A nanobody against a carrier domain-containing protein from Tritonibacter multivorans

The nanobody covers a largely helical face of the Tritonibacter multivorans carrier domain-containing protein, together with its N-terminus, a loop between helices and a stretch near the C-terminus. All structures and binding effects described here are inferred by computation, and none is an experimental observation.

Target sequence: MVTTSLAETAVYEILTEFAEEWGLDDLELTGSTTLKCDMGFESTDIMQLFLGLQEAFPSVKIPFQNLIMTDGKFVEDVTVQEVIAFVNREIAGSFSPA

Starting nanobody: QVQLQESGGGLVQAGGSLTLSCAVSGLISSVNSVGWFRQAPGKEREFVAAIVAYDGTTYYTDSVKGRFTISRDNAKNTVFLQMNSLKPEDTAVYYCAAEAVERVSGTRIYEPKYYWGQGTQVTVSS

Here is the predicted structure of the unmutated complex.
């Protein structure tokens, strides 16, 4: 089964908008790109990213605090791949009969 | 859109084994989960097993745990249901199903959509 996910598409789409808005023409967005160090995200930018992702997947409540907190403390930074992996885990679910 | 084709159904003696296959094609990148449902005569369709495309996590209904195993071959885009220690009550039409998360046209919103195969008959004789 092909493992490309729509979480990946949604994350890159939003991050590309940030990069364009901020004039980051030379930055290559990859899974190893970090939000704070490489892209210059501040806390409010991270919250805007989370809002955009939650709006993209309205059928699922995404607990973003679990991505940015470990053992009750904020993590220093997150990579693009960590965001994608987290969203994939949260949007995955059991089947609902149609 | 996603297309599903089941194979491998048939008649088997109680205590026997059978492997079902589900070939997945079309917009495979949108597929979040693939699973198996079954419907016995006069009963509602019920969940059997599922596998999550992203990380391979598996889920089973209680009545099949320890007897059935769902697996996948990503190179062939195929999901399998290995059924062991079959019982007469496992007799049903087995359906492959996929949950695809698809973008709503003209928006940035993604929503689940469900696709079904045609079904394959499994009959377990006593």
């Amino acid at each position: 089964m092909v493992t490309t996910s729509l979480a990946e598409t949604a994350v890159y789409e939003i991050l590309t908008e940030f990069a364009e808005e901020w004039g980051l023409d030379d930055l290559e967005l990859t899974g190893s790109t970090t939000l704070k160090c490489d892209m210059g995200f501040e806390s409010t930018d991270i919250m805007q990213l989370f809002l955009g992702l939650q709006e993209a997947f309205p059928s699922v409540k995404i607990p973003f605090q679990n991505l940015i907190m470990t053992d009750g403390k904020f993590v220093e930074d997150v990579t693009v791949q960590e965001v994608i992996a987290f969203v994939n885990r949260e949007i995955a679910g059991s089947f609902s009969p149609a | 859109q996603v297309q599903l084709q089941e194979s491998g159904g048939g008649l088997v003696q109680a205590g026997g084994s059978l492997t079902l296959s589900c070939a997945v094609s079309g917009l495979i990148s949108s597929v979040n989960s693939v699973g198996w449902f079954r419907q016995a005569p006069g009963k509602e369709r019920e969940f059997v097993a599922a596998i999550v495309a992203y990380d391979g996590t598996t889920y089973y209904t209680d009545s099949v745990k320890g007897r059935f195993t769902i697996s996948r071959d990503n190179a062939k885009n195929t999901v399998f249901l290995q059924m062991n220690s079959l019982k007469p009550e496992d007799t049903a039409v087995y359906y492959c199903a996929a949950e695809a998360v698809e973008r709503v046209s003209g928006t940035r919103i993604y929503e689940p959509k469900y696709y079904w195969g045609q079904g394959t008959q499994v009959t377990v004789s006593s």

Residues are numbered sequentially along each chain, without an antibody numbering scheme. Each mutant carries one replacement in the binder and is compared with the parent, the best design up to that point.

With V101->L in CDR3, the binder's hold on the target is predicted to tighten. Valine lies against target L6 and F57, and the longer leucine keeps both while also reaching I91, which suggests that it fills this hydrophobic patch more completely. Binder R108 also gains a salt bridge to target E13. This mutant becomes the parent.

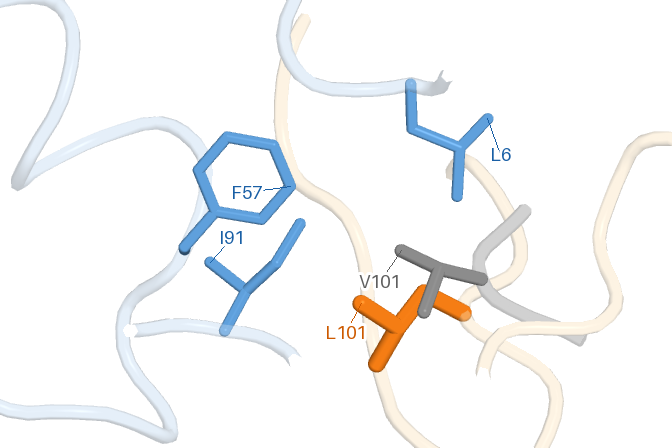
V101->L beside target L6, F57 and I91, with the old side chain in gray, the new one in orange and target residues in blue. Throughout, dashed lines are the polar contacts of just the one model drawn; the text counts only contacts that most of the models share.

The Y110->K mutant's predicted affinity falls sharply. This CDR3 tyrosine rests against target L6, A56 and F57, and its backbone hydrogen-bonds to that of A56. With lysine, the binder cannot be placed reliably on the target, so there are no new contacts to examine. A flexible, charged chain is probably a poor substitute for a ring on this nonpolar surface.

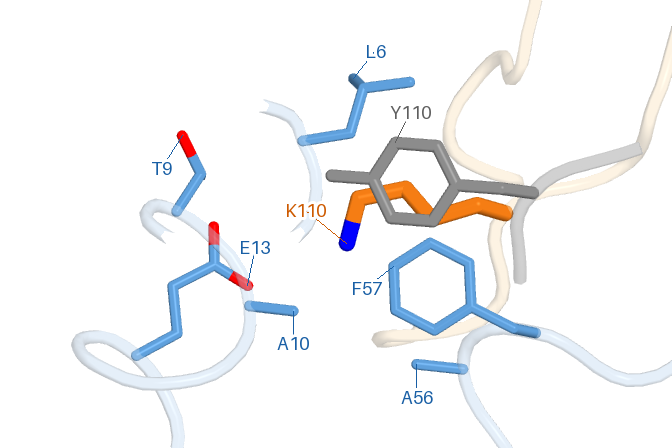
Y110->K with target L6, T9, A10, E13, A56 and F57.

Between the parent and the Y110->H mutant, neither is clearly the better predicted binder. Histidine gives up target L6 but stays against F57, keeps the backbone pairing with A56 and adds a hydrogen bond to that residue's backbone. Binder R108 also meets target I14. Taken with the lysine result, this suggests that a flat ring matters more than tyrosine itself. The parent keeps Y110.

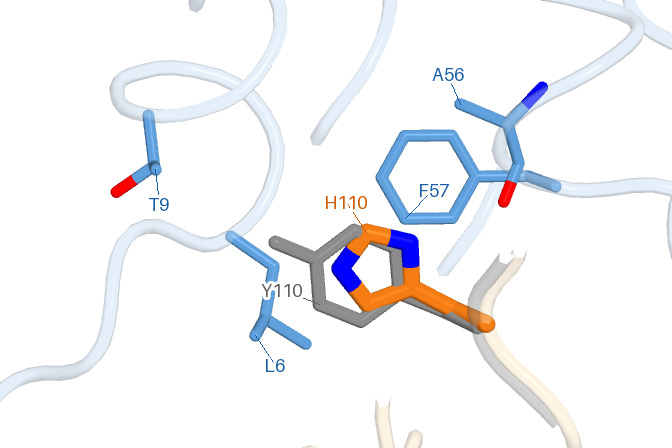
Y110->H with target L6, T9, A56 and F57.

One would expect the Y54->F mutant to bind about as tightly as the parent. In CDR2, the tyrosine leans on target N88, and phenylalanine does the same while also touching S5. The hydroxyl seems to contribute little, and the replacement is not kept.

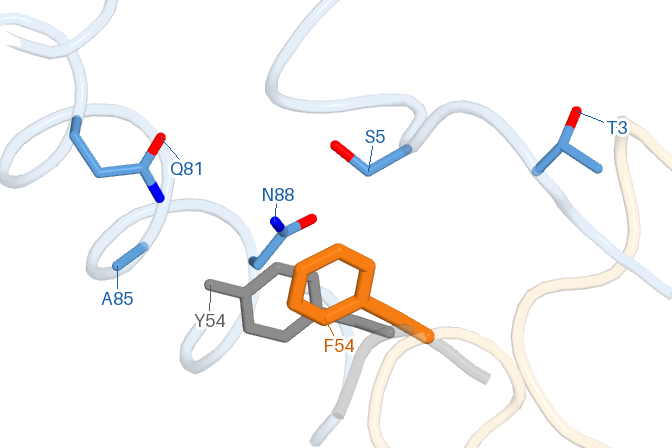
Y54->F with target T3, S5, Q81, A85 and N88.

The S33->T mutant is judged equivalent to the parent in predicted binding. Serine and threonine both touch target F95 from CDR1, and the added methyl group finds no new partner.

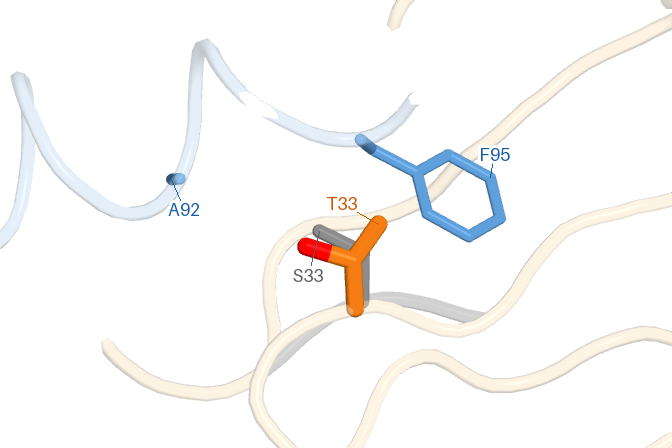
S33->T with target A92 and F95.

With S33->A, the binder's grip is expected to stay about the same. Alanine still meets target F95, and binder Y114 picks up target S96. Since all the small residues tried here behave alike, the contact with F95 probably does not depend on a hydroxyl. The parent retains serine.

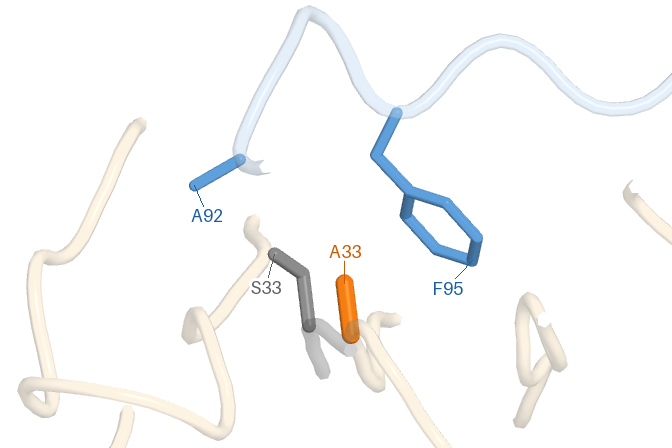
S33->A with target A92 and F95.

The N32->K mutant's predicted affinity is essentially maintained. This CDR1 asparagine hydrogen-bonds to the backbone of target I91. Lysine, also a hydrogen-bond donor, preserves that link and lies along target A92, while binder A53 comes against target M1. The additions bring no clear benefit, and N32 stays.

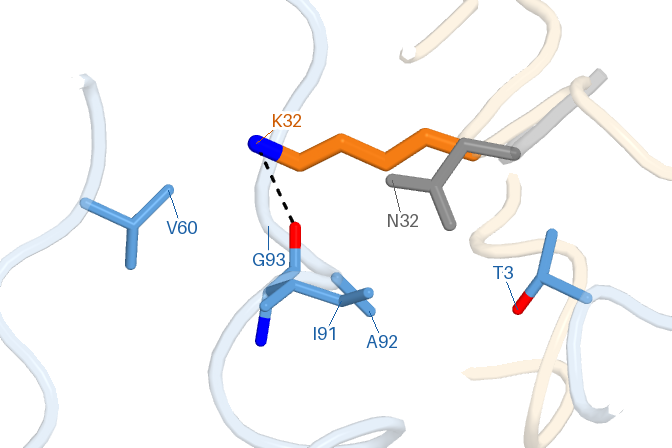
N32->K with target T3, V60, I91, A92 and G93.

Of the parent and the E99->L mutant, the better predicted binder is the mutant. The CDR3 glutamate sits against target F95, whereas leucine touches both F95 and I91. Exchanging a charge for a hydrocarbon chain plausibly suits these nonpolar neighbors. Binder N32 also rearranges, trading its hydrogen bond to the target I91 backbone for close contact with that residue and hydrogen bonds to the side chain and backbone of target N88. The new parent carries L99 and L101.

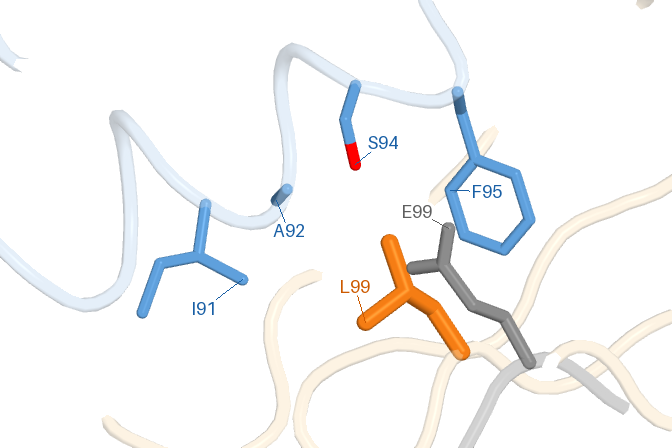
E99->L with target I91, A92, S94 and F95.

One would expect the D55->Q mutant to bind far more weakly than the parent. The CDR2 aspartate forms a salt bridge with target R89. Neutral glutamine instead lies against target A85 and hydrogen-bonds to its backbone. Binder Y54 gains target S5, but binder T57 loses target R89, and binder N32 loses its hydrogen bonds to the target backbone at N88 and A92. The charge pair appears to anchor CDR2 and help position its neighbors, so D55 stays.

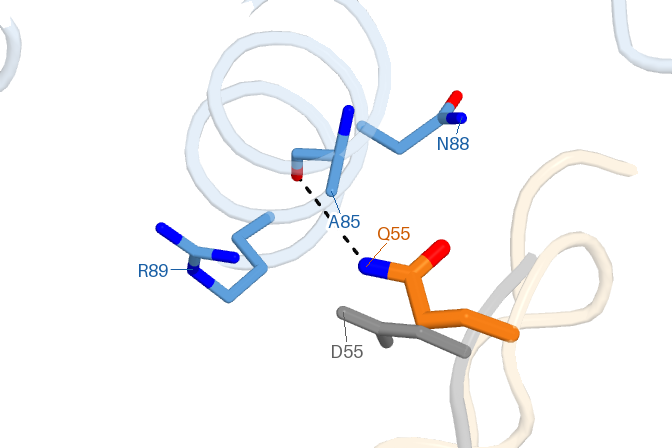
D55->Q with target A85, N88 and R89.

The A53->L mutant's predicted binding is judged comparable to the parent's. Alanine in CDR2 only grazes target M1 and V2, while leucine settles against M1. The fuller contact may count for little because chain ends tend to be mobile. It is not carried forward.

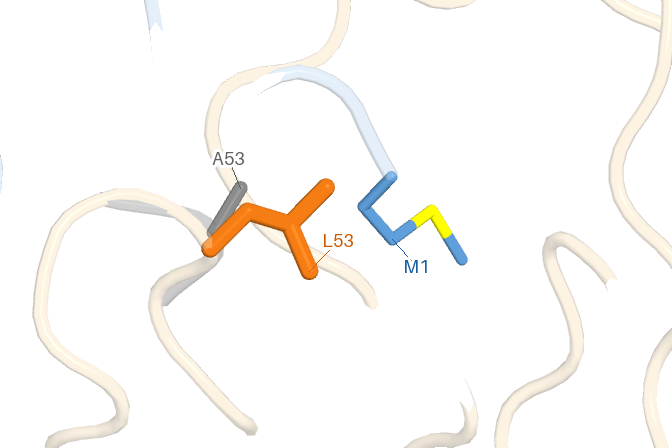
A53->L with target M1.

With R108->W in CDR3, the binder's hold is predicted to loosen. Arginine forms a salt bridge with target E17, which tryptophan exchanges for uncharged contact with E13. Elsewhere, binder Y59 hydrogen-bonds to the backbone of target R89, and binder Y110 and Y114 gain target A56 and P97, respectively. These gains apparently do not make up for removing a positive charge beside the glutamates.

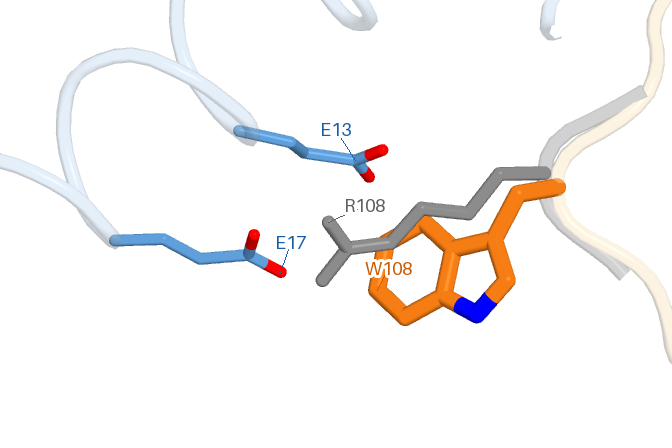
R108->W with target E13 and E17.

The A97->E mutant's predicted affinity decreases. At the base of CDR3, alanine fits against target F95, but glutamate finds no lasting partner on the target. Binder N32 also loses hydrogen bonds to target N88 and the A92 backbone. A larger, charged side chain probably fits poorly beside the F95 ring, and the parent keeps alanine.

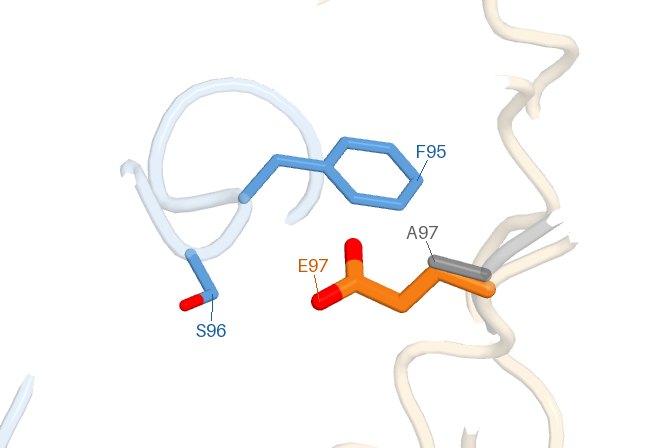
A97->E with target F95 and S96.

Neither the parent nor the A50->R mutant comes out ahead in predicted binding. The CDR2 alanine touches target F95, while arginine runs along both A92 and F95 and hydrogen-bonds to their backbones. Binder N32, Y54 and Y114 gain target A92, S5 and P97, respectively. However, binder S33 leaves target F95, and Y114 loses its hydrogen bond to the target S94 backbone. Gains and losses seem to cancel, and A50 remains.

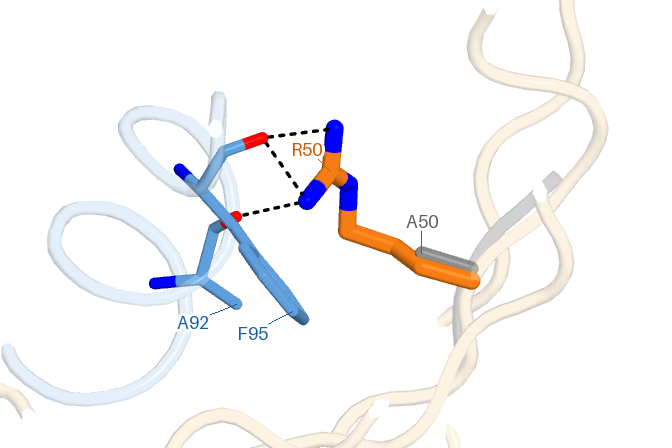
A50->R with target A92 and F95.

One would expect the L99->F mutant to bind much less tightly than the parent. Leucine spans target I91 and F95, whereas phenylalanine retains only F95. Binder N32 loses its contact with target I91 and its hydrogen bonds to N88. Binder Y54 picks up target S5 and a hydrogen bond to N88, and binder Y114 reaches target S96, without rescuing the mutant. Hydrophobicity alone therefore seems insufficient: of the residues tried here, only leucine has a shape that reaches I91, and it stays.

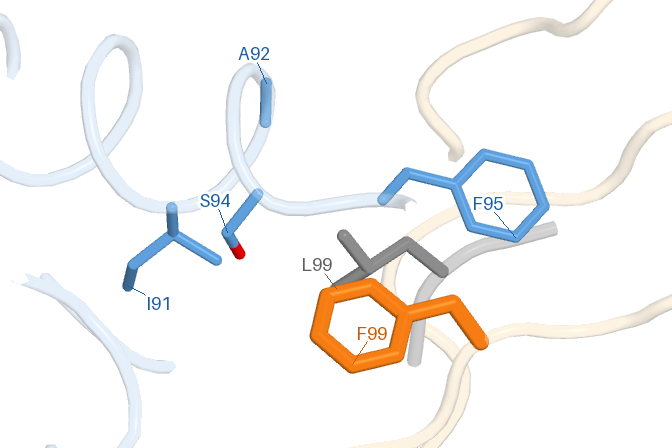
L99->F with target I91, A92, S94 and F95.

The R108->V mutant is judged worse than the parent in predicted binding. The salt bridge to target E17 disappears, and the short valine merely brushes target A56. With both a large and a small uncharged residue faring worse, the likely common cause is loss of the arginine's charge. R108 is retained.

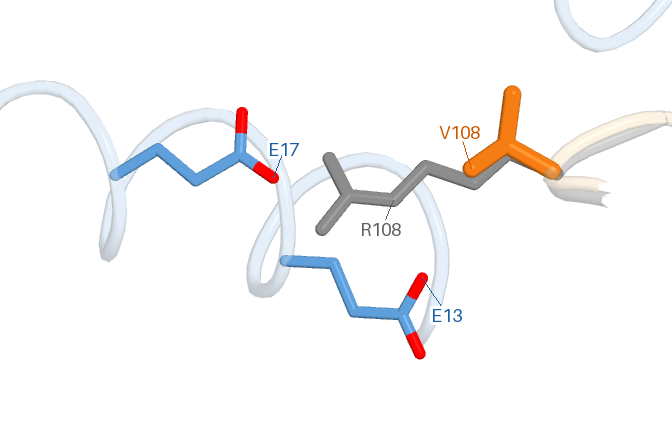
R108->V with target E13 and E17.

With I109->V in CDR3, the binder's hold is expected to change little. Both side chains rest on target P58, so the extra carbon of isoleucine appears dispensable. With nothing gained, the parent keeps I109.

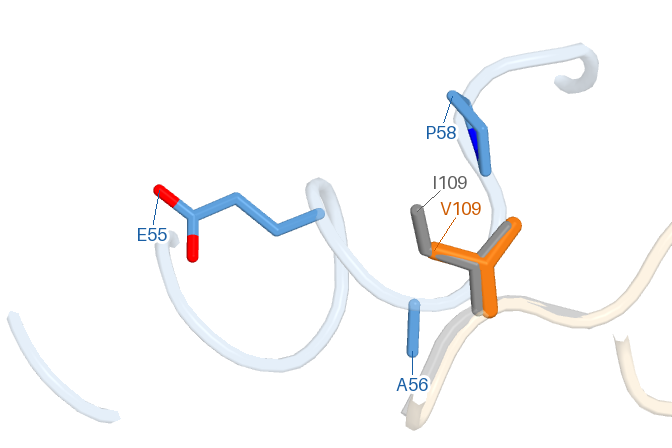
I109->V with target E55, A56 and P58.

The P112->L mutant's predicted affinity increases. This CDR3 proline touches target S59, while leucine reaches the neighboring V60. Pairing aliphatic side chains probably gives better hydrophobic contact, although freeing the backbone from proline's ring could also contribute. This replacement is kept.

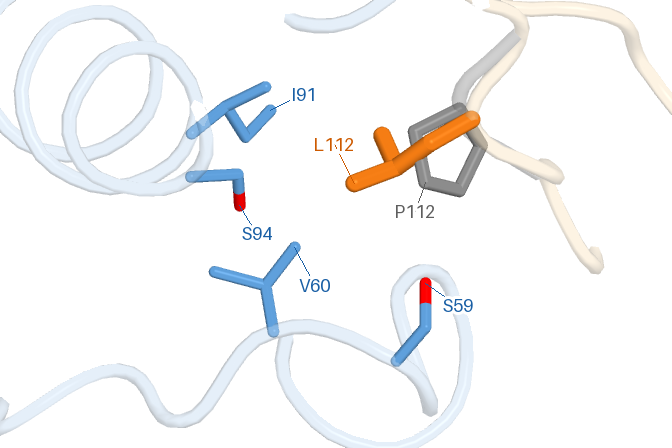
P112->L with target S59, V60, I91 and S94.

The best design overall combines V101->L, E99->L and P112->L, all in CDR3. It is predicted to bind far better than the starting nanobody, though confidence in its modelled interface is only moderate.

Final nanobody: QVQLQESGGGLVQAGGSLTLSCAVSGLISSVNSVGWFRQAPGKEREFVAAIVAYDGTTYYTDSVKGRFTISRDNAKNTVFLQMNSLKPEDTAVYYCAALALERVSGTRIYELKYYWGQGTQVTVSS

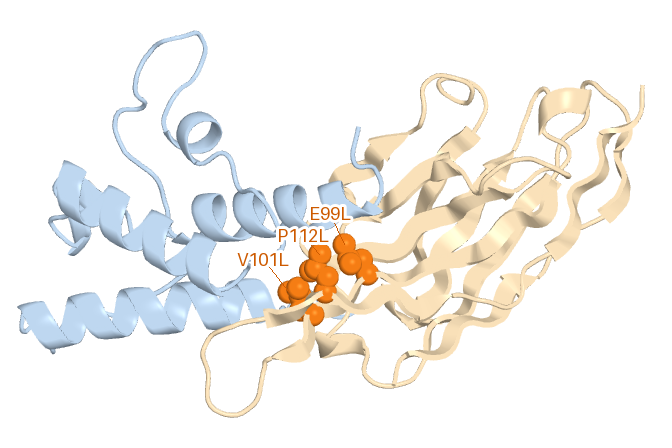
The whole final complex, with the target in pale blue, the binder in pale orange and side chains that differ from the start as orange spheres.

For this target, the predictions favor aliphatic side chains over the hydrophobic surface formed by L6, F57, V60, I91 and F95. Leucine suits binder positions 99, 101 and 112, and position 110 does well with a ring, either tyrosine or histidine, against target F57. Around this surface, the predictions favor complementary charges: binder D55 opposite target R89, and binder R108 opposite target E17. Binder positions 32, 33, 50, 53, 54 and 109 tolerate the replacements tried without improving, so added contacts alone are a poor guide. The changes that the predictions advise against are removing either of those charges, placing lysine at binder 110, placing glutamate at binder 97 or 99 beside target F95, and enlarging binder L99 to phenylalanine.